# Changing a nanobody's interface with a bacterial carrier domain

The surface this nanobody covers, on a bacterial carrier domain-containing protein, consists of a helix and a neighbouring stretch of loop. Both mix hydrophobic side chains with acidic and other polar ones.

Target sequence: MIKDIVFEAVKSVNKELKNKDLEVVSEETILFERLDSMAILDLILEIEGSIQVEYGRYIQVADDTMMDAIKTPFKTVGTLVEFIEGKV

Starting nanobody: EVQLVESGGGLVQAGGSLRLSCAASGSLSSVRLSRWYRQAPGKQRELVASIIGSGRTLYVDSVKGRFTISRDNAENTLYLQMNSLKPEDTAVYYCWDFDMELTHEFYWGQGTQVTVSS

In silico complex, binder last:
């Protein structure tokens, strides 16, 4: 499931960040305000890699609105899940 | 103002190697996502490999173990080392860059042809 992939990807990226606000992940978990640009890139590669493993195909998660605080799909875990599910 | 220019394509026999280069003209930040895509005749453009500033990479399954993406930050150049080439690798190869911090834009190169003969 896309939700499980995103949850595990956030946890995986957080192994390096060690951000307490990201230790318990839910759809309400805030991402954009808590992650720097490099962490967002790490998250993208983690998710895209996991999608390829599970679904056998590439789905691009990077988006040209992702640094736009209003339009970004990366506001929360939930918004990111919905964005990716719209591509499956 | 940022332009990506690929080079290193050409004709090679199956089993051979090529090294593609992608030079960026203009300023790009070190916080960026860099990729190679390819497009074979009659097919959709597909991802080949990705790299980010930390050195972390992602490869599609069809090229794992044969292709290596790398980046020279000092020369602002992206590379794709392609070994053990197969006729199925024949395509126009495009570099792609997304600058996370300076421009927030996607950039595409114009492409370089790779032809692998049997």
């Amino acid at each position: 499931m896309i939700k499980d992939i995103v949850f595990e990807a956030v946890k995986s990226v957080n192994k390096e960040l060690k951000n307490k606000d990201l230790e318990v992940v839910s759809e309400e978990t805030i991402l954009f305000e808590r992650l720097d640009s490099m962490a967002i890139l790490d998250l993208i590669l983690e998710i895209e890699g996991s999608i390829q493993v599970e679904y056998g195909r590439y789905i691009q998660v990077a988006d040209d609105t992702m640094m736009d605080a209003i339009k970004t799909p990366f506001k929360t875990v939930g918004t990111l899940v919905e964005f990716i599910e719209g591509k499956v | 103002e940022v332009q990506l220019v690929e080079s290193g394509g050409g004709l090679v026999q199956a089993g051979g190697s090529l090294r593609l280069s992608c030079a960026a003209s203009g300023s790009l930040s070190s916080v960026r996502l860099s990729r190679w895509y390819r497009q074979a005749p009659g097919k959709q453009r597909e991802l080949v490999a990705s790299i980010i500033g930390s050195g972390r990479t992602l490869y599609v399954d069809s090229v794992k173990g044969r292709f290596t993406i790398s980046r020279d930050n000092a020369e602002n150049t992206l590379y794709l080392q392609m070994n053990s080439l197969k006729p199925e690798d024949t395509a126009v190869y495009y570099c792609w860059d997304f600058d996370m911090e300076l421009t927030h834009e996607f950039y595409w190169g114009q492409g370089t042809q790779v032809t692998v003969s049997s």

All structures and outcomes here are computed, and none has been tested by experiment. Numbering is sequential along each chain and follows no antibody scheme.

At the start, binder residues V31, I52, R56 and L58 lie along the target helix, from S37 to E48. Binder R35 forms a salt bridge with target E48, while F98, M100, H104 and F106 in the binder's CDR3 meet the target loop between D63 and M67. Each variant is built on the best design so far, called the current lead, and compared with it.

## V31I, I52M and L58S

Here's what V31I, I52M and L58S do together: they sharply lower predicted affinity. In the current lead, V31 rests on target S37 and M38, I52 on target L41, D42 and L45, and L58 on target L45 and E48. The variant cannot be placed reliably on the target. Reshaping so much of the helix-facing surface may spoil the fit, but no single change can be blamed.

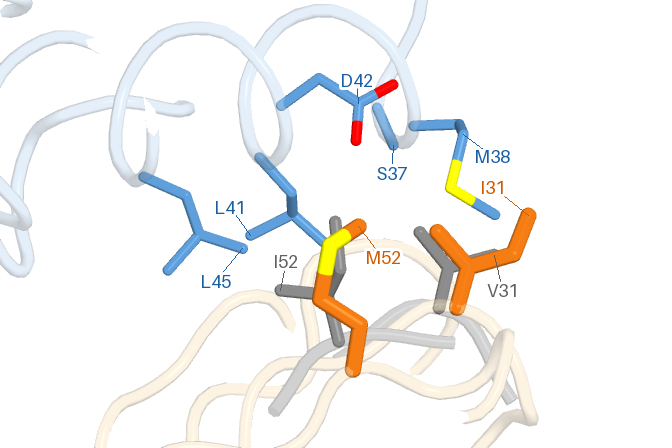
I52M and V31I, with old side chains in gray, new ones in orange, and target S37, M38, L41, D42 and L45 in blue. Throughout, dashed lines are the polar contacts of just the one model drawn; only those that persist from model to model count as bonds in the text.

## I52S, Y59D and F98Y

When I52S, Y59D and F98Y are introduced, the modelled complex is much weaker. S52 hydrogen-bonds to target D42 but gives up isoleucine's packing against target L41 and L45. Position 59 loses its backbone hydrogen bond to target Q52, while Y98 keeps target M66 and adds L41. Removing a hydrophobic side chain from the helix is a plausible cost, though it is not tested separately.

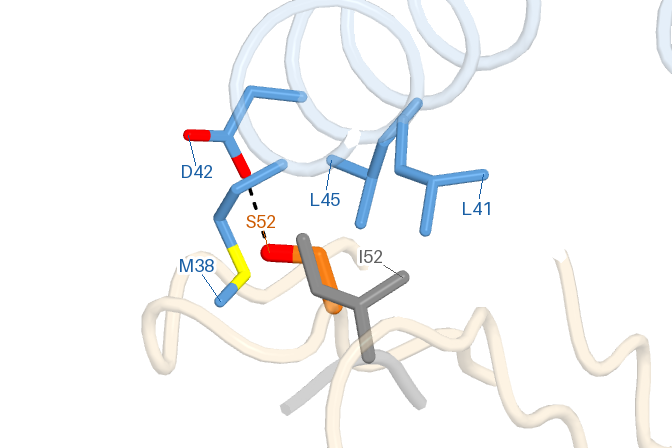
I52S beside target M38, L41, D42 and L45.

## L58M

According to the prediction, the L58M variant binds worse than the current lead. In CDR2, leucine lies against target L45 and E48, whereas methionine meets target G49 instead. Binder R35 and D61 also lose hydrogen bonds to target Q60 and Q52, respectively. Both side chains are hydrophobic, so leucine's branched shape seems to matter.

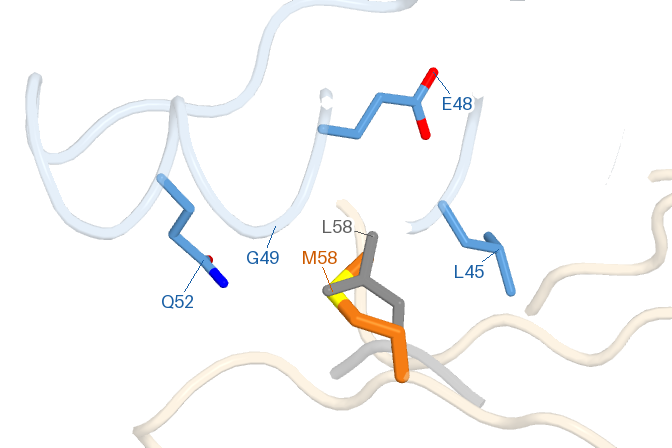
L58M among target L45, E48, G49 and Q52.

## S30G, S54N and H104Q

With S30G, S54N and H104Q, the complex is predicted to form more readily, and this variant becomes the current lead. In CDR2, S54 only grazes target M38 and D42, but the longer N54 packs against M38 and hydrogen-bonds to D42. Position 30 stays at the fringe of target M38, and Q104 makes less contact with target M67 than histidine does.

Elsewhere, binder L33 gains contact with target L41, and binder F98 with target M67. The asparagine amide is an appealing explanation, since it can donate a hydrogen bond to a carboxylate, but the credit belongs to the set.

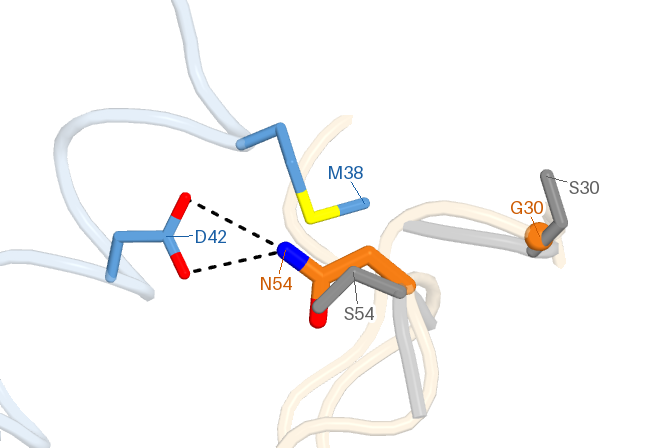
S54N and S30G with target M38 and D42.

## R32G, S50G and G53Y

Under R32G, S50G and G53Y, the interface is expected to become far weaker. The original residues only brush target L41, L45 and M38, respectively, yet the variant has no dependable bound arrangement. The new glycines may loosen CDR1 and CDR2, or tyrosine may be too large for the space at 53.

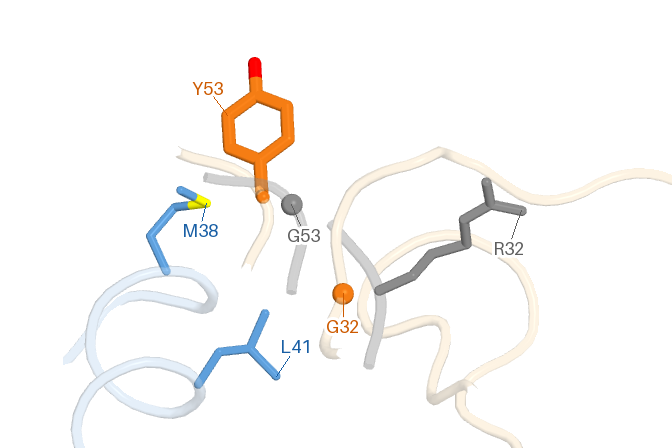
G53Y and R32G with target M38 and L41.

## R32F, L33V and F98N

The computed verdict on R32F, L33V and F98N is greatly reduced binding. In the current lead, R32 skims target L41, L33 presses against it, and F98 covers target M66 and M67. The variant's placement is too uncertain to read contacts from. Shorter side chains at 33 and 98 might thin the hydrophobic contact. Both variants that replace R32 also fare badly, although neither isolates it.

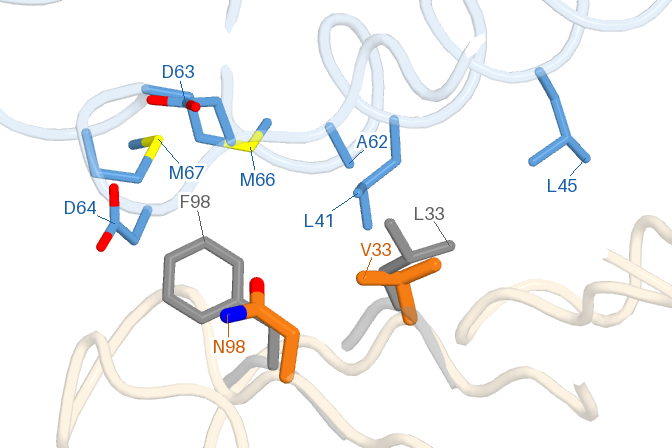
L33V and F98N with target L41, L45 and loop residues including M66 and M67.

## L58G

L58G lowers this binder's predicted affinity. Glycine has no side chain to lay against target L45 and E48, and binder F98 also loses touch with target M67. Together with L58M, this suggests that the site needs filling, and that leucine has a suitable shape for it.

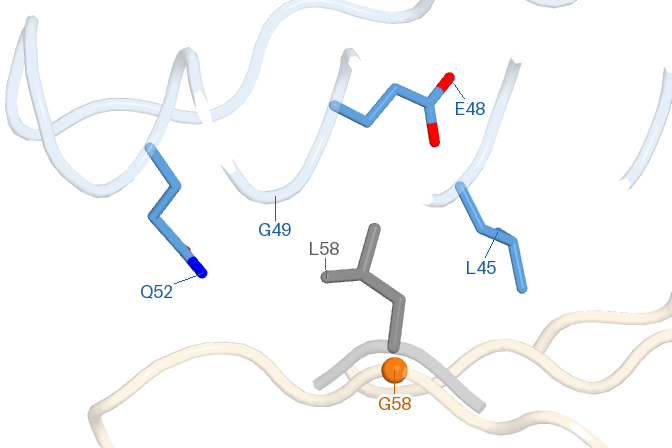
L58G opposite target L45, E48, G49 and Q52.

## N54Y

When N54Y is introduced, the predicted complex is weaker. Tyrosine keeps both the packing against target M38 and a hydrogen bond to target D42, and it also lies against D42. These contacts do not explain the loss, though a bulky ring may be harder to accommodate here than a compact amide.

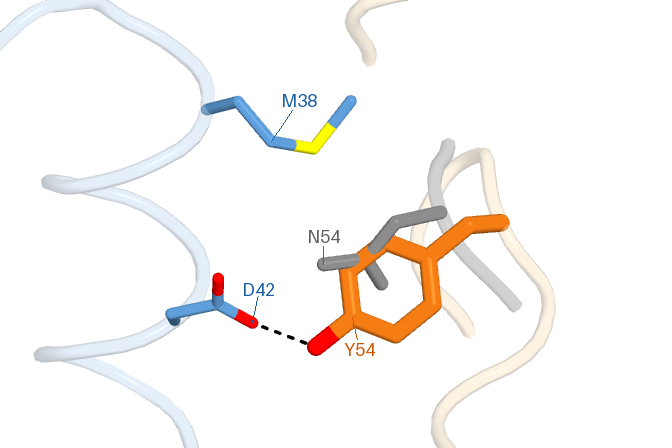
N54Y next to target M38 and D42.

## F98S

The F98S variant is predicted to bind about as well as the current lead, so F98 stays. Serine gives up most of the ring's contact with target M66 and M67, and binder M100 loses target I40. Meanwhile, binder F106 picks up target M66, which may compensate. A residue can look well packed and still be replaceable.

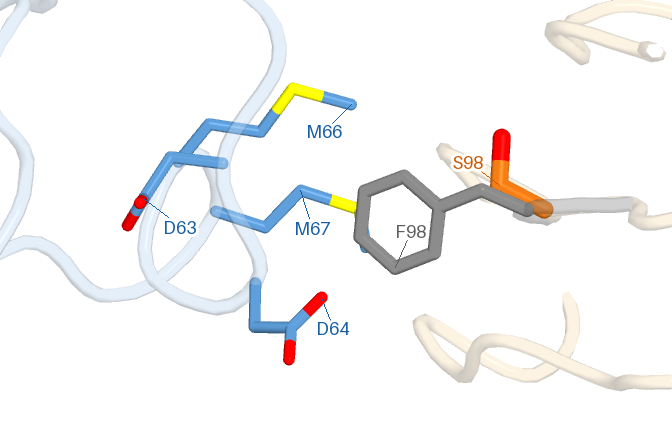
F98S facing target D63, D64, M66 and M67.

## Y59D

With Y59D alone, the modelled complex forms less readily. This CDR2 position keeps its backbone hydrogen bond to target Q52, and binder V60 and D61 even gain contacts, so the contacts leave the result unexplained. An added negative charge may be unwelcome near an acidic target, or tyrosine may help support the nanobody's own structure.

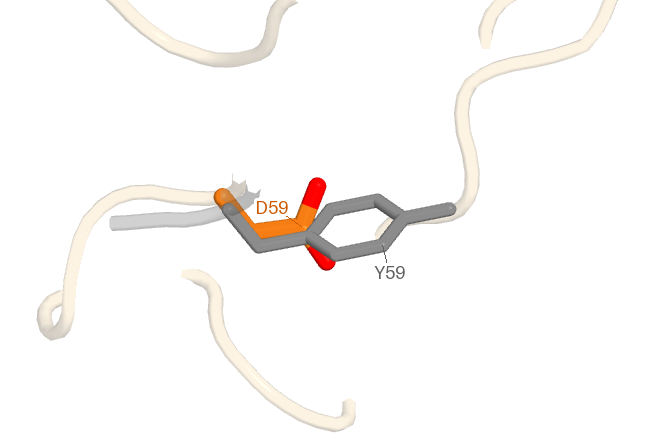
Y59D, with no target residue close enough to be drawn.

## G53S

Under G53S, the computed interface becomes stronger, and the change joins the current lead. Glycine makes only glancing contact with target M38, whereas serine settles against it. A small side chain may fill a gap there, or it may steady CDR2 by replacing flexible glycine.

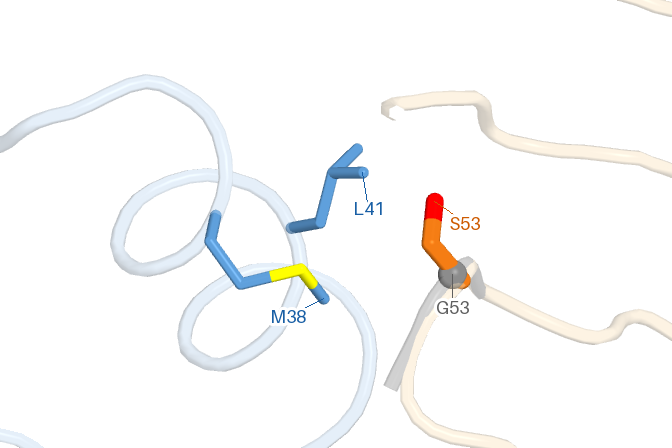
G53S beside target M38 and L41.

## L102Y

The verdict on L102Y is essentially unchanged predicted binding, and L102 is retained. Neither side chain makes lasting contact with the target, which probably explains why this CDR3 position tolerates the swap.

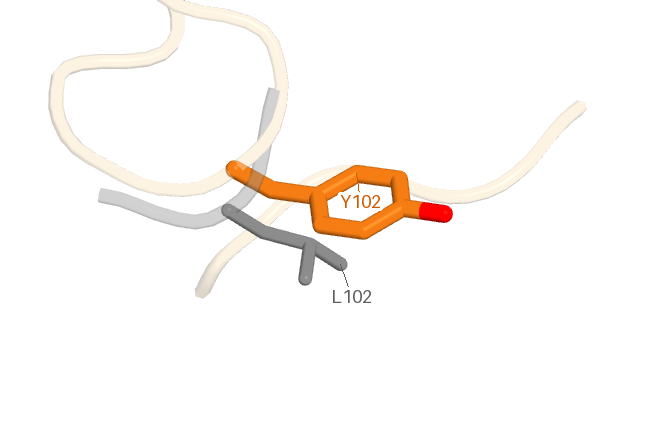
L102Y, with no target residue within drawing distance.

## F106A

Here's what F106A does: it raises predicted affinity, and it is carried forward. The phenylalanine in CDR3 lies against target D64, which alanine hardly reaches. A hydrophobic ring can shield a carboxylate from water without offering a good hydrogen bond in return, so removing it may relieve a penalty. The gain comes even though binder S53 eases away from target M38.

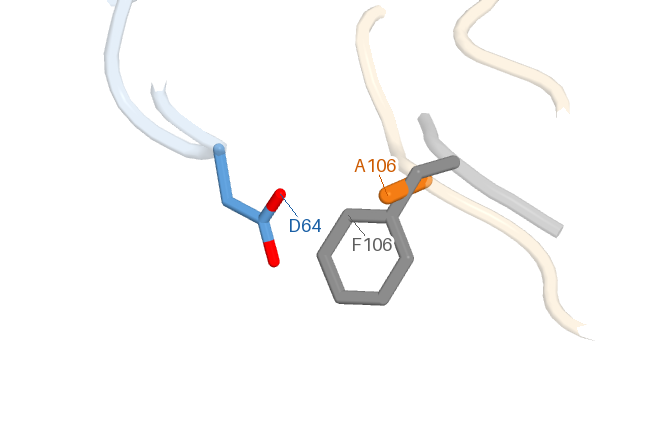
F106A next to target D64.

## I52F

Once I52F is introduced, the modelled complex is weaker. Isoleucine in CDR2 contacts target M38, L41, D42 and L45. Phenylalanine keeps the leucines and reaches target I44, but leaves M38 and D42, and binder N54 loses its hold on that same pair. The larger ring appears to shift how CDR2 sits on the helix.

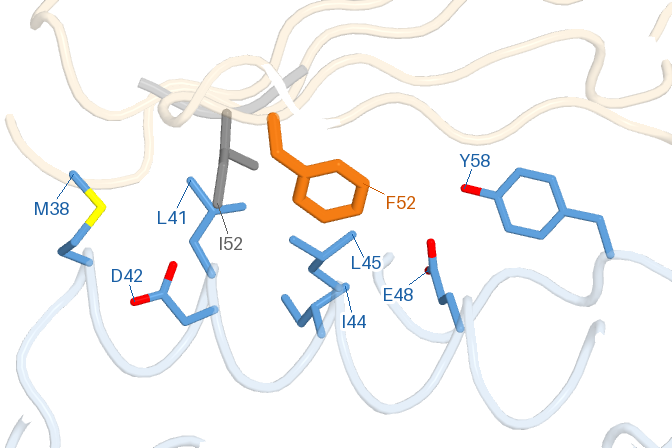
I52F among target M38, L41, D42, I44 and L45, with E48 and Y58 also drawn.

## S53A

According to the prediction, the S53A variant binds much like the current lead, which keeps S53. Serine at this stage lightly touches target M38 and L41, while alanine rests against M38. The hydroxyl therefore seems dispensable, and the earlier gain over glycine probably comes from simply having a small side chain.

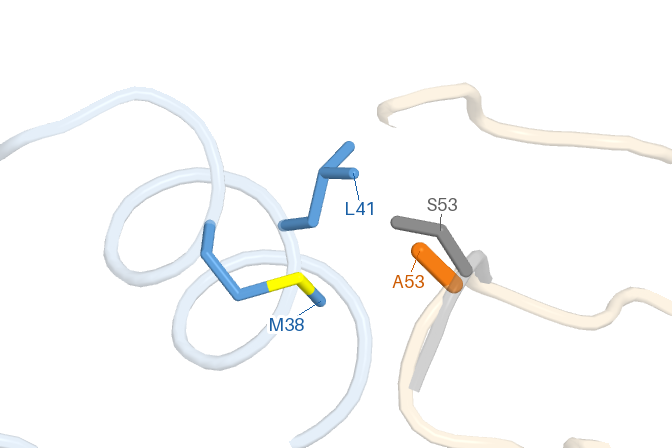
S53A near target M38 and L41.

## S53V, F98H and A106S

With S53V, F98H and A106S, the complex is expected to form less readily. V53 makes closer contact with target M38 than serine does. H98 keeps target D64 and M66 but loses M67, and S106 turns a marginal contact with target D64 into a hydrogen bond. That bond may not repay the cost of taking polar groups out of water, or valine may crowd CDR2. The individual effects cannot be separated.

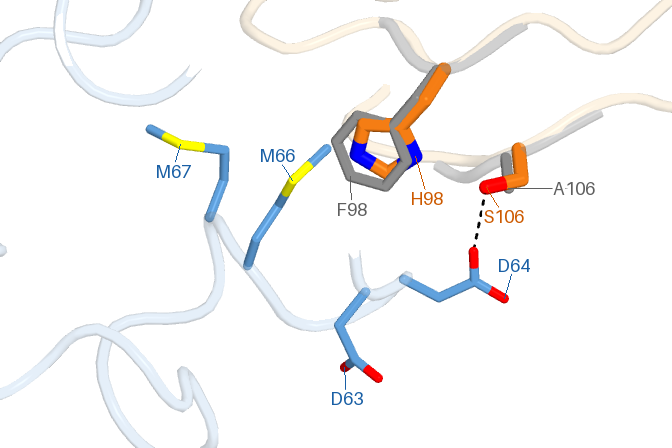
F98H and A106S with target D63, D64, M66 and M67.

## The final design

The best design carries S30G, G53S, S54N, H104Q and F106A. It is predicted to bind far better than the starting nanobody, and its interface is modelled with confidence.

Final nanobody: EVQLVESGGGLVQAGGSLRLSCAASGSLSGVRLSRWYRQAPGKQRELVASIISNGRTLYVDSVKGRFTISRDNAENTLYLQMNSLKPEDTAVYYCWDFDMELTQEAYWGQGTQVTVSS

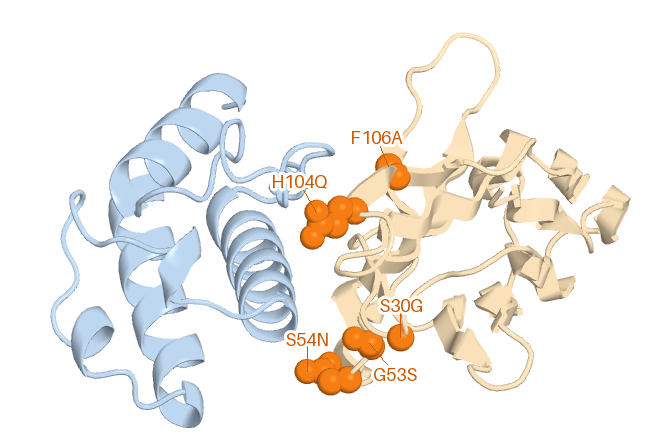
The final complex, with the target in pale blue, the binder in pale orange, and side chains that differ from the start as orange spheres.

## What this target wants from a binder

The predictions favor branched hydrophobic side chains of moderate size against the helix. Binder I52 and L58 cover the patch around target L41 and L45, with help from L33. Near target M38 and D42, they favor a small residue at binder position 53, serine or alanine, and asparagine over tyrosine at 54.

Polar contacts surround this patch. Binder R35 pairs with target E48, and binder R56 with target D42 and E46. Binder Y37 hydrogen-bonds to target Q60, and the backbone at binder Y59 and D61 to target Q52. In CDR3, M100 spans the target's helix and loop, contacting I40, L41, M66 and M67. Of these binder residues, only Y59 is varied, so the case for the others rests on modelled contacts alone.

Elsewhere in CDR3, position 98 tolerates serine, 102 tolerates tyrosine, and 106 does better with alanine than with phenylalanine beside target D64. The predictions argue against an aromatic ring at binder position 52 or 54, methionine or glycine at 58, and aspartate at 59. Overall, they favor side chains that fit the available space over those that simply add bulk.